The target is the sulfurtransferase TusB, from unclassified Gammaproteobacteria.

Target sequence: MILHTINKPEKLLSCTELIEDSDLVLLMEDGVYLANDPIPGVVHALSTDVLARGFKILEKQKTKLIDYKEFVGLTCRADKICAWF

Starting nanobody, numbered sequentially along its chain: QVQLVESGGGLVQAGGSLRLSCAASGFDFSDYTMRWYRQAPGKEREWVAAISFSLGPAYYADSVKGRFTISRDNAKNTVYLQMNSLKPEDTAVYYCNVYLRESGGYISAYWGQGTQVTVSA

Predicted structure:
């Protein structure tokens, strides 16, 4: 199980085929603009980065807002971290 | 069947303006983020701009901020790219794009055929 961190929205094209359905995804920094897009895996977004940009995650998108403590939890669960910045 | 059809490209002098359109069909347009990409000869396709399906933001690559404006008309299933202050380095084929979740859960990227923009010095 891989944790993919996505820091830039332009990385979507590069990463989509490499993310498996069981992988964890964390959207952070400008990557949070992807929060309302279809993204493979179990998708999370840092709440502070979403709030800083002033937009909503729509309920039909299953992206979960998490804090930094929960982010640390994801890093502990993953076998490997793949960063897309 | 998903179809994206770009139009509005052409030849323009540096400092000029063009407006691109992308007519979309075959999916519920108002539910999805629409994007513009571009590809210059011999270069990788690069992201230009995106507009969310919500009242959320439009957002842009650094190279076009302040010069390009993306907008959408959900009643016409059309996304637009207003390109102002054009530079020769904006010369590229411009593509409209959407990512959709398919039946079966996987995600597909769909692309139009592209429209050529050429900016002369």
């Amino acid at each position: 199980m891989i944790l993919h961190t996505i820091n830039k929205p332009e990385k979507l094209l590069s990463c989509t085929e490499l993310i498996e359905d069981s992988d964890l995804v964390l959207l952070m920094e400008d990557g949070v603009y992807l929060a309302n897009d279809p993204i493979p895996g179990v998708v999370h977004a840092l709440s502070t980065d979403v709030l800083a940009r002033g937009f909503k995650i729509l309920e039909k998108q299953k992206t979960k807002l998490i804090d930094y403590k929960e982010f640390v939890g994801l890093t502990c669960r993953a076998d490997k971290i793949c960063a897309w910045f | 069947q998903v179809q994206l059809v770009e139009s509005g490209g052409g030849l323009v002098q540096a400092g000029g303006s063009l407006r691109l359109s992308c007519a979309a069909s075959g999916f519920d347009f108002s539910d999805y983020t629409m994007r513009w990409y571009r590809q210059a000869p011999g270069k990788e396709r690069e992201w230009v701009a995106a507009i969310s399906f919500s009242l959320g933001p439009a957002y842009y690559a650094d190279s076009v901020k302040g010069r390009f404006t993306i907008s959408r008309d959900n009643a016409k299933n059309t996304v637009y790219l207003q390109m102002n202050s054009l530079k020769p380095e904006d010369t590229a084929v411009y593509y409209c794009n959407v990512y959709l979740r398919e039946s079966g859960g996987y995600i597909s990227a769909y692309w139009g055929q592209g429209t050529q923009v050429t900016v002369s010095a």

All structures and outcomes here are computed, with each effect inferred by comparing predicted interfaces rather than measured.

## Trial 1: Leu100 and Ala109

In the binder's CDR3, Leu100 grazes target Pro38 and Ala109 has no steady contact. Does L100I/A109K favour binding or disfavour it?

Result: The prediction favours it, and both substitutions enter the baseline. Ile100 makes no lasting contact, while Lys109 forms a salt bridge with target Glu17. That charge pair is the likelier cause, though neither change is tested alone.

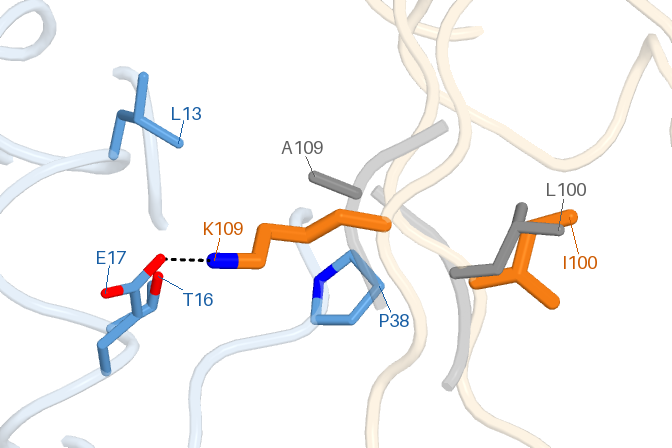
L100I/A109K near target Glu17 and Pro38, with old side chains gray, new ones orange and target residues blue. The close-ups each come from a single predicted structure, whose polar contacts are dashed; the text counts only contacts that most of the models share.

## Trial 2: Ile107

CDR3's Ile107 rests against target Pro38, Ile39 and Pro40. Should I107M go into affinity maturation?

Result: No; predicted binding suffers badly. The model cannot place this variant reliably. A branched side chain may fit this nonpolar loop better than flexible methionine.

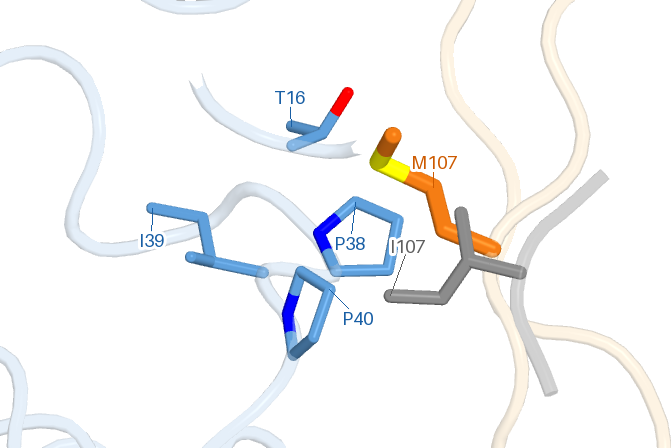
I107M beside target Pro38, Ile39 and Pro40.

## Trial 3: Ser52

Ser52 in CDR2 has no consistent target contact. Is binding impaired by S52F?

Result: Yes, in the prediction. The binder's placement becomes uncertain, perhaps because there is no room for a ring.

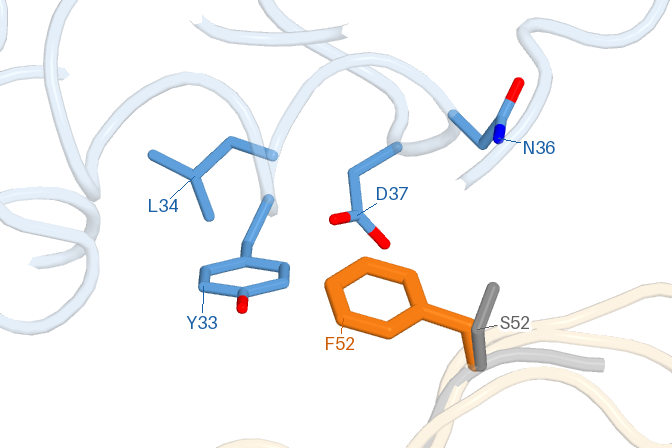
S52F laid onto the earlier pose, near target Tyr33, Leu34 and Asp37.

## Trial 4: Tyr59

CDR2's Tyr59 lies against target Pro9 and Tyr33. Does Y59K make a better or a worse binder?

Result: A much worse one, by prediction. No dependable pose emerges. Lysine probably cannot replace the broad face that tyrosine presents to these two rings.

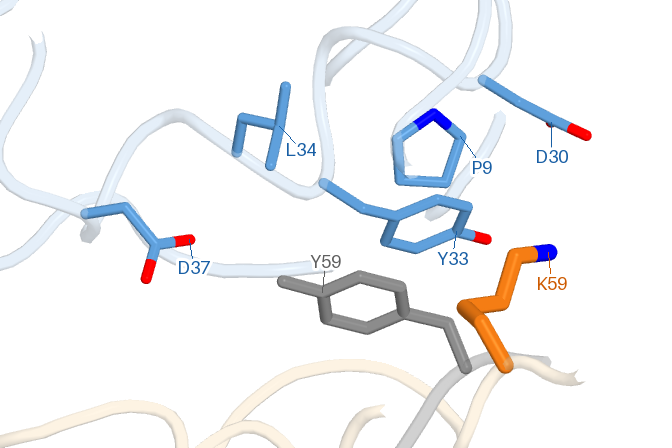
Y59K near target Pro9 and Tyr33.

## Trial 5: Tyr32

Tyr32 in CDR1 just brushes target Pro38. Does Y32F compromise recognition of the target?

Result: No, predicted recognition is about the same, and the baseline stays. Phe32 has no steady contact, and the lost hydroxyl appears dispensable.

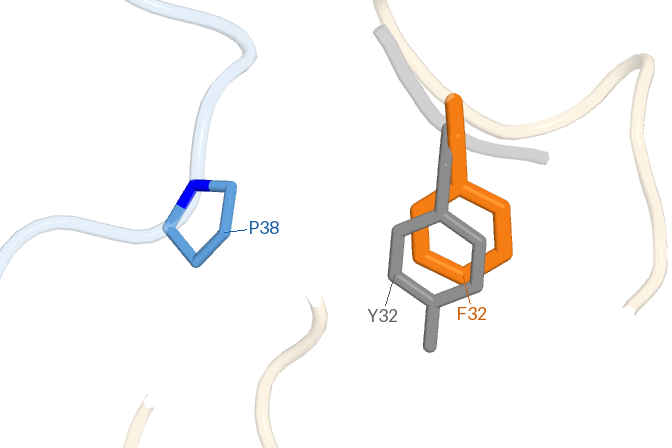
Y32F beside target Pro38.

## Trial 6: Asp31 and Tyr99

CDR1's Asp31 forms a salt bridge with target Lys60, and CDR3's Tyr99 contacts target Leu12 and Pro38. Does D31Y/Y99V help binding or hinder it?

Result: Neither, the model suggests, so the pair is not kept. Tyr31 leans on Lys60, Val99 retains only Pro38, and binder Lys109 gains a hydrogen bond to target Thr16. Gains and losses may cancel.

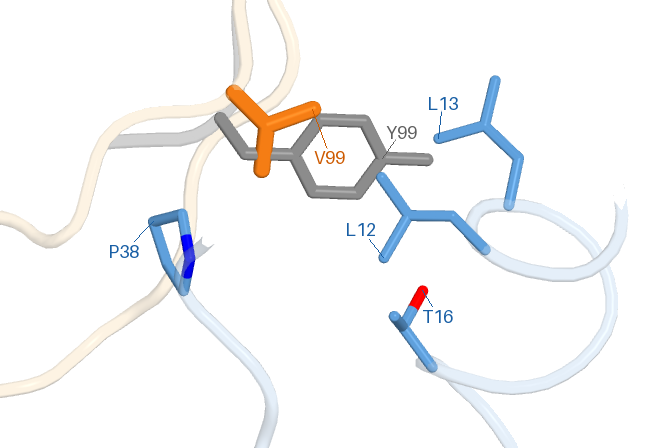
Y99V near target Leu12 and Pro38.

## Trial 7: Thr33 and Lys109

CDR1's Thr33 touches and hydrogen-bonds to target Asp37, while binder Lys109 pairs with target Glu17. Does T33F/K109V belong in affinity maturation?

Result: No; it is predicted to undermine binding severely. The complex cannot be modelled with confidence. Both acidic residues lose a polar partner, and either loss could be responsible.

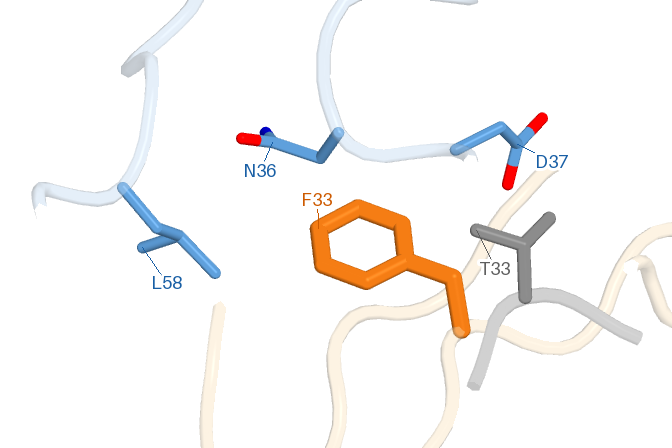
T33F near target Asn36 and Asp37.

## Trial 8: Tyr59

The baseline's Tyr59 contacts target Pro9 and Tyr33. Does Y59M impair binding?

Result: Yes, computed binding is weaker, though less so than with lysine. The pose is again uncertain. Nonpolar character alone seems insufficient, which suggests that the ring's shape matters.

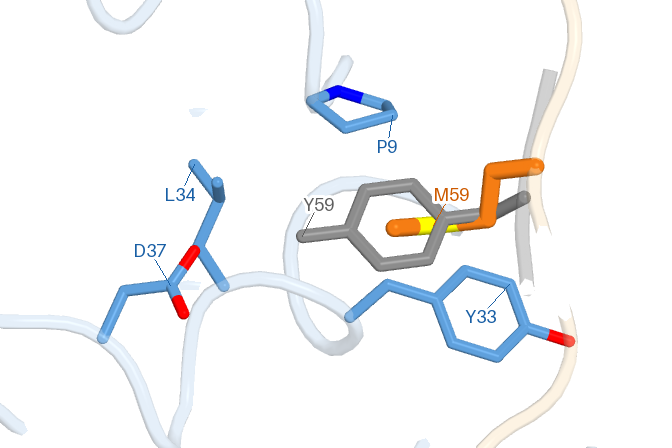
Y59M near target Pro9 and Tyr33.

## Trial 9: Asp31 and Arg35

Two CDR1 residues form salt bridges, Asp31 with target Lys60 and Arg35 with target Asp37. Is the binder better or worse with D31A/R35Y?

Result: Far worse in the model, with no trustworthy pose. Since Asp31 was replaced in trial 6 without net harm, suspicion falls on losing Arg35.

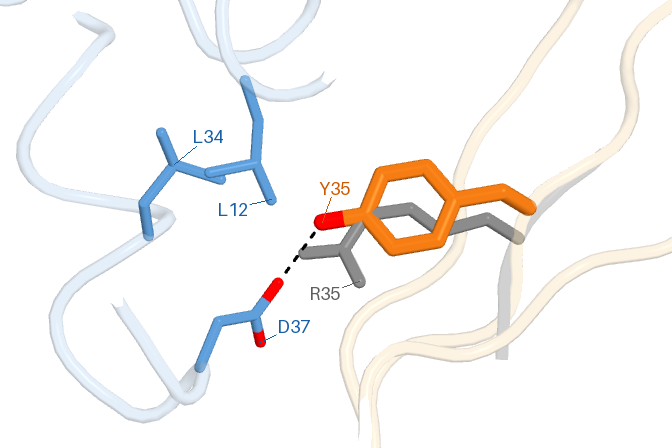
R35Y near target Leu34 and Asp37.

## Trial 10: Lys109

Binder Lys109 makes a salt bridge to target Glu17. Is recognition compromised by K109D?

Result: Yes, predicted recognition declines. The binder finds no clear placement. Reversing the charge plausibly turns attraction to Glu17 into repulsion.

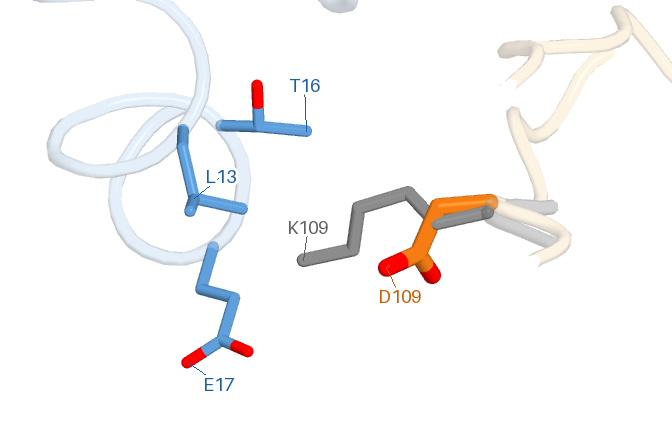
K109D near target Thr16 and Glu17.

## Trial 11: Pro57

CDR2's Pro57 sits against target Tyr33 and Phe55. Does P57L favour or disfavour binding?

Result: The prediction disfavours it. Leu57 touches the same two aromatic residues, so the contacts do not explain the decline.

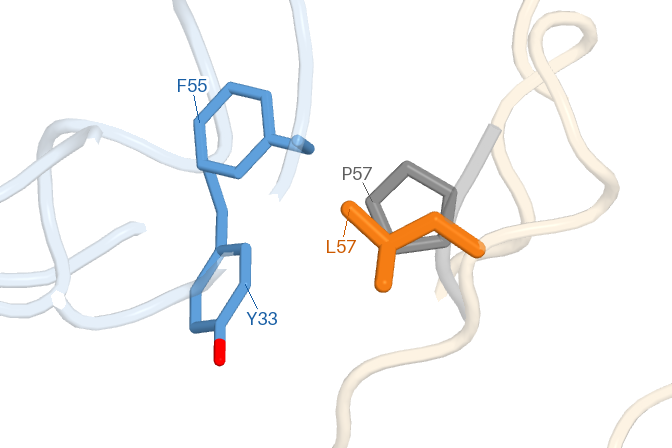
P57L beside target Tyr33 and Phe55.

## Trial 12: Arg35 and Lys109

Binder Arg35 and Lys109 pair with target Asp37 and Glu17, respectively. Should R35N/K109S advance to affinity maturation?

Result: No; expected binding falls sharply, and the pose is unresolved. Short, neutral side chains probably cannot stand in for the two salt bridges, though their separate costs are unknown.

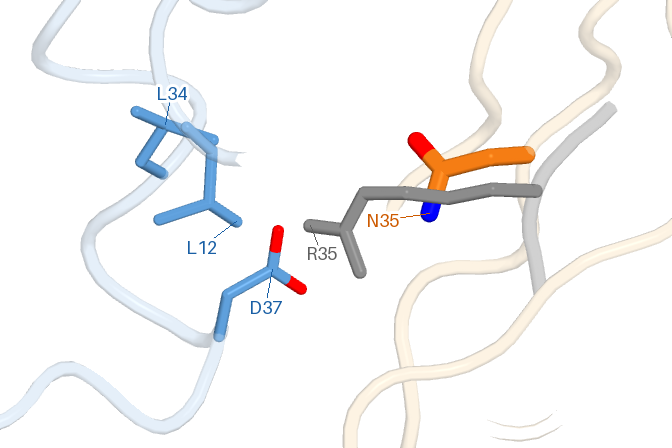
R35N near target Leu34 and Asp37.

## Trial 13: Tyr59

Binder Tyr59 meets the rings of target Pro9 and Tyr33. Is binding impaired by Y59D?

Result: Yes, severely, according to the model, which settles on no reliable complex. Both charged replacements fare worse than methionine, suggesting that this patch prefers an uncharged, ideally aromatic partner.

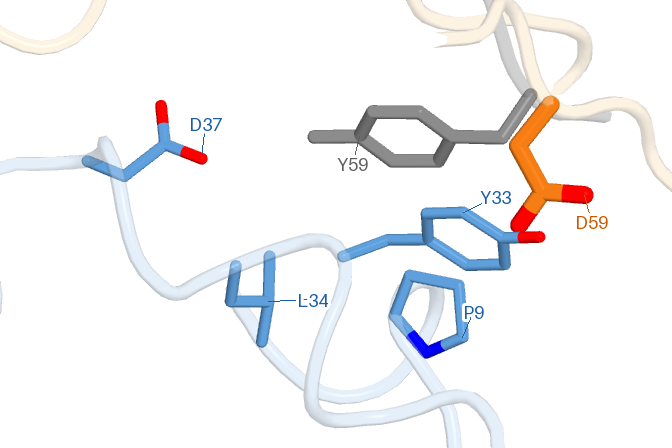
Y59D near target Pro9, Tyr33 and Asp37.

## Trial 14: Pro57

The baseline's Pro57 contacts target Tyr33 and Phe55. Would P57Y give a better or a worse binder?

Result: A worse one, as modelled. The pose shifts, leaving Tyr57 without a steady partner. Binder Tyr32 settles onto target Pro38, but binder Trp47, Tyr99 and Trp111 lose target Pro9, Pro38 and Leu13, respectively. That lost packing probably outweighs the gain.

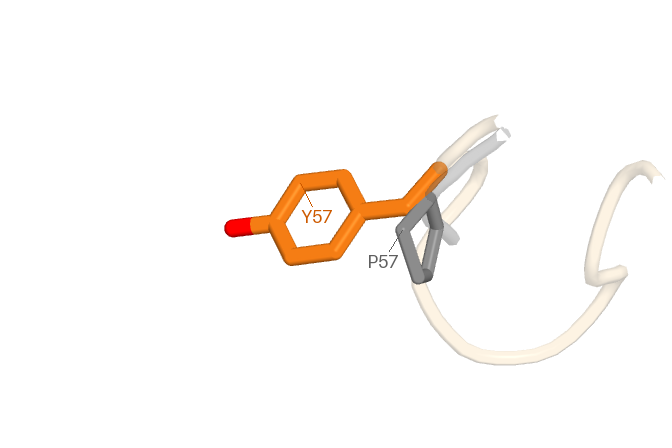
P57Y with the old binder laid onto the new pose, and no target residue close enough to draw.

## Trial 15: Tyr32 and Arg101

Binder Tyr32 skims target Pro38, while CDR3's Arg101 lies against that proline and hydrogen-bonds to the backbone of target Ile39. Does Y32L/R101G compromise recognition?

Result: Yes, computed recognition is poorer and the placement doubtful. Glycine removes the arginine side chain and may loosen CDR3, but Leu32 could also contribute.

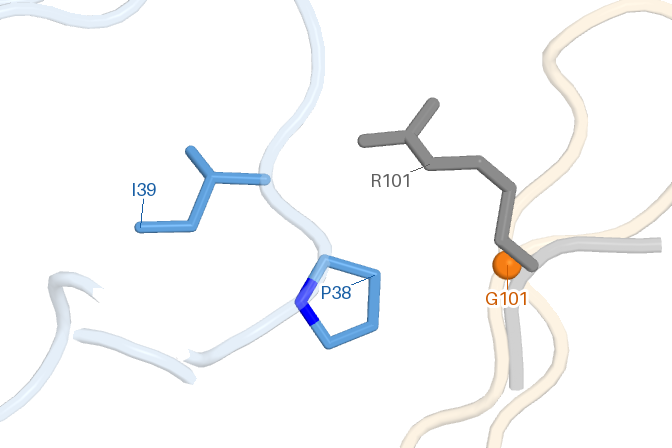
R101G near target Pro38 and Ile39.

## Trial 16: Arg35

Binder Arg35 forms a salt bridge with target Asp37. Does R35F work for binding or against it?

Result: Strongly against it, the model predicts, and no convincing pose remains. This substitution isolates Arg35's importance. With tyrosine and asparagine also appearing in much poorer variants, the position seems to need a long, positively charged side chain.

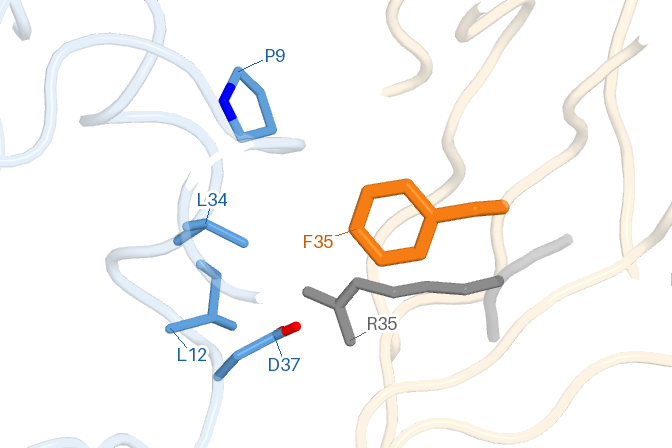
R35F near target Leu34 and Asp37.

## Trial 17: Pro57

Binder Pro57 nestles against target Tyr33 and Phe55. Should P57R go into affinity maturation?

Result: Yes; it is predicted to boost binding greatly, and it joins the baseline. Arg57 itself only grazes target Tyr33, but the pose shifts. Binder Arg35 gives up its salt bridge to target Asp37, instead lying against target Leu13 and hydrogen-bonding to target Thr16. Binder Tyr32 gains packing with target Pro38, while binder Tyr37 and Trp47 lose target Leu13 and Pro9, respectively.

The benefit probably comes from the overall rearrangement. The contacts do not reveal why arginine finds a better pose when leucine and tyrosine do not.

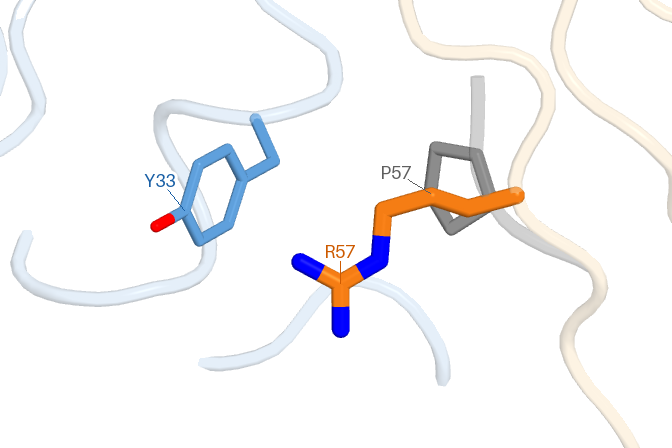
P57R near target Tyr33, with the old binder laid onto the new pose.

## Trial 18: Phe53 and Ile100

CDR2's Phe53 now rests on target Asn36 and Asp37, and binder Ile100 lightly touches target Pro38. Does F53I/I100E impair binding?

Result: Yes, predicted binding is much weaker. Ile53 scarcely reaches those two residues, Glu100 has no stable contact, and binder Tyr99 loses Pro38. Reduced packing and a new negative charge near an acidic surface could both contribute.

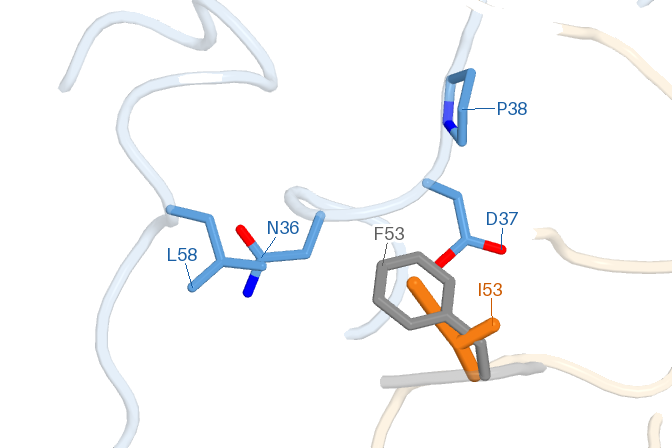
F53I near target Asn36 and Asp37.

## Trial 19: Arg101

In the current pose, binder Arg101 lies against target Lys62. Does R101S make the binder better or worse?

Result: Neither; it stays comparable in the prediction and is not adopted. Ser101 contacts target Pro38 instead, so arginine seems unnecessary here in this pose.

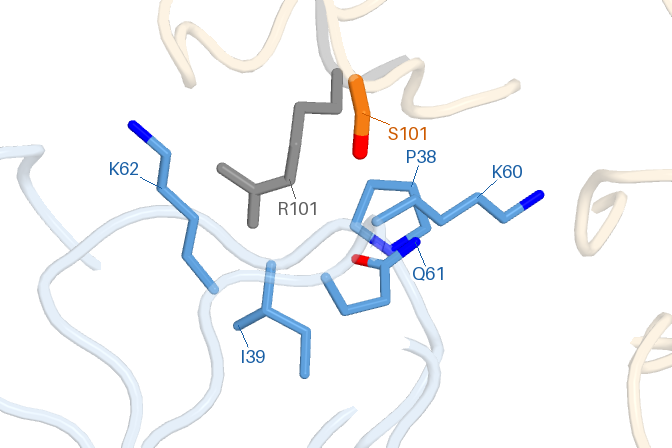
R101S near target Pro38 and Lys62.

## What the target wants

The best design comes from trial 17. It carries P57R/L100I/A109K, has a confidently modelled interface and is predicted to bind far better than the starting nanobody.

Final sequence: QVQLVESGGGLVQAGGSLRLSCAASGFDFSDYTMRWYRQAPGKEREWVAAISFSLGRAYYADSVKGRFTISRDNAKNTVYLQMNSLKPEDTAVYYCNVYIRESGGYISKYWGQGTQVTVSA

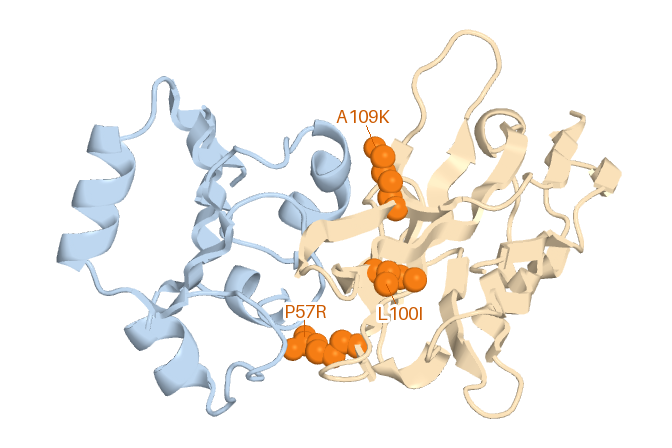
The final complex, with the target pale blue, the binder pale orange and side chains that differ from the start as orange spheres.

The predictions favour nonpolar packing in two areas. Binder Tyr59 covers target Pro9, Glu10, Leu13 and Leu34, with framework Trp47 alongside. Binder Tyr32, Tyr99 and branched Ile107 gather around the target's Pro38 loop, and binder Phe53 covers neighbouring Asn36 and Asp37.

They also favour polar partners for the target's acidic residues. Target Asp37 accepts hydrogen bonds from binder Thr33 and Ser54. Target Glu17 ends up paired with framework Arg45 rather than Lys109, and flanked by binder Tyr37 and Trp111. Arginine is preferred at binder position 57, apparently for the pose it brings, and at 35, although replacements there were tested only in the earlier pose.

Changes to avoid in the binder, by these predictions, are removing the ring at 59, bulk at 52, methionine at 107, leucine or tyrosine at 57, negative charge at 109, and the pairing F53I/I100E. Phenylalanine at 32 in the earlier pose and serine at 101 in the final one appear tolerated, without an expected gain.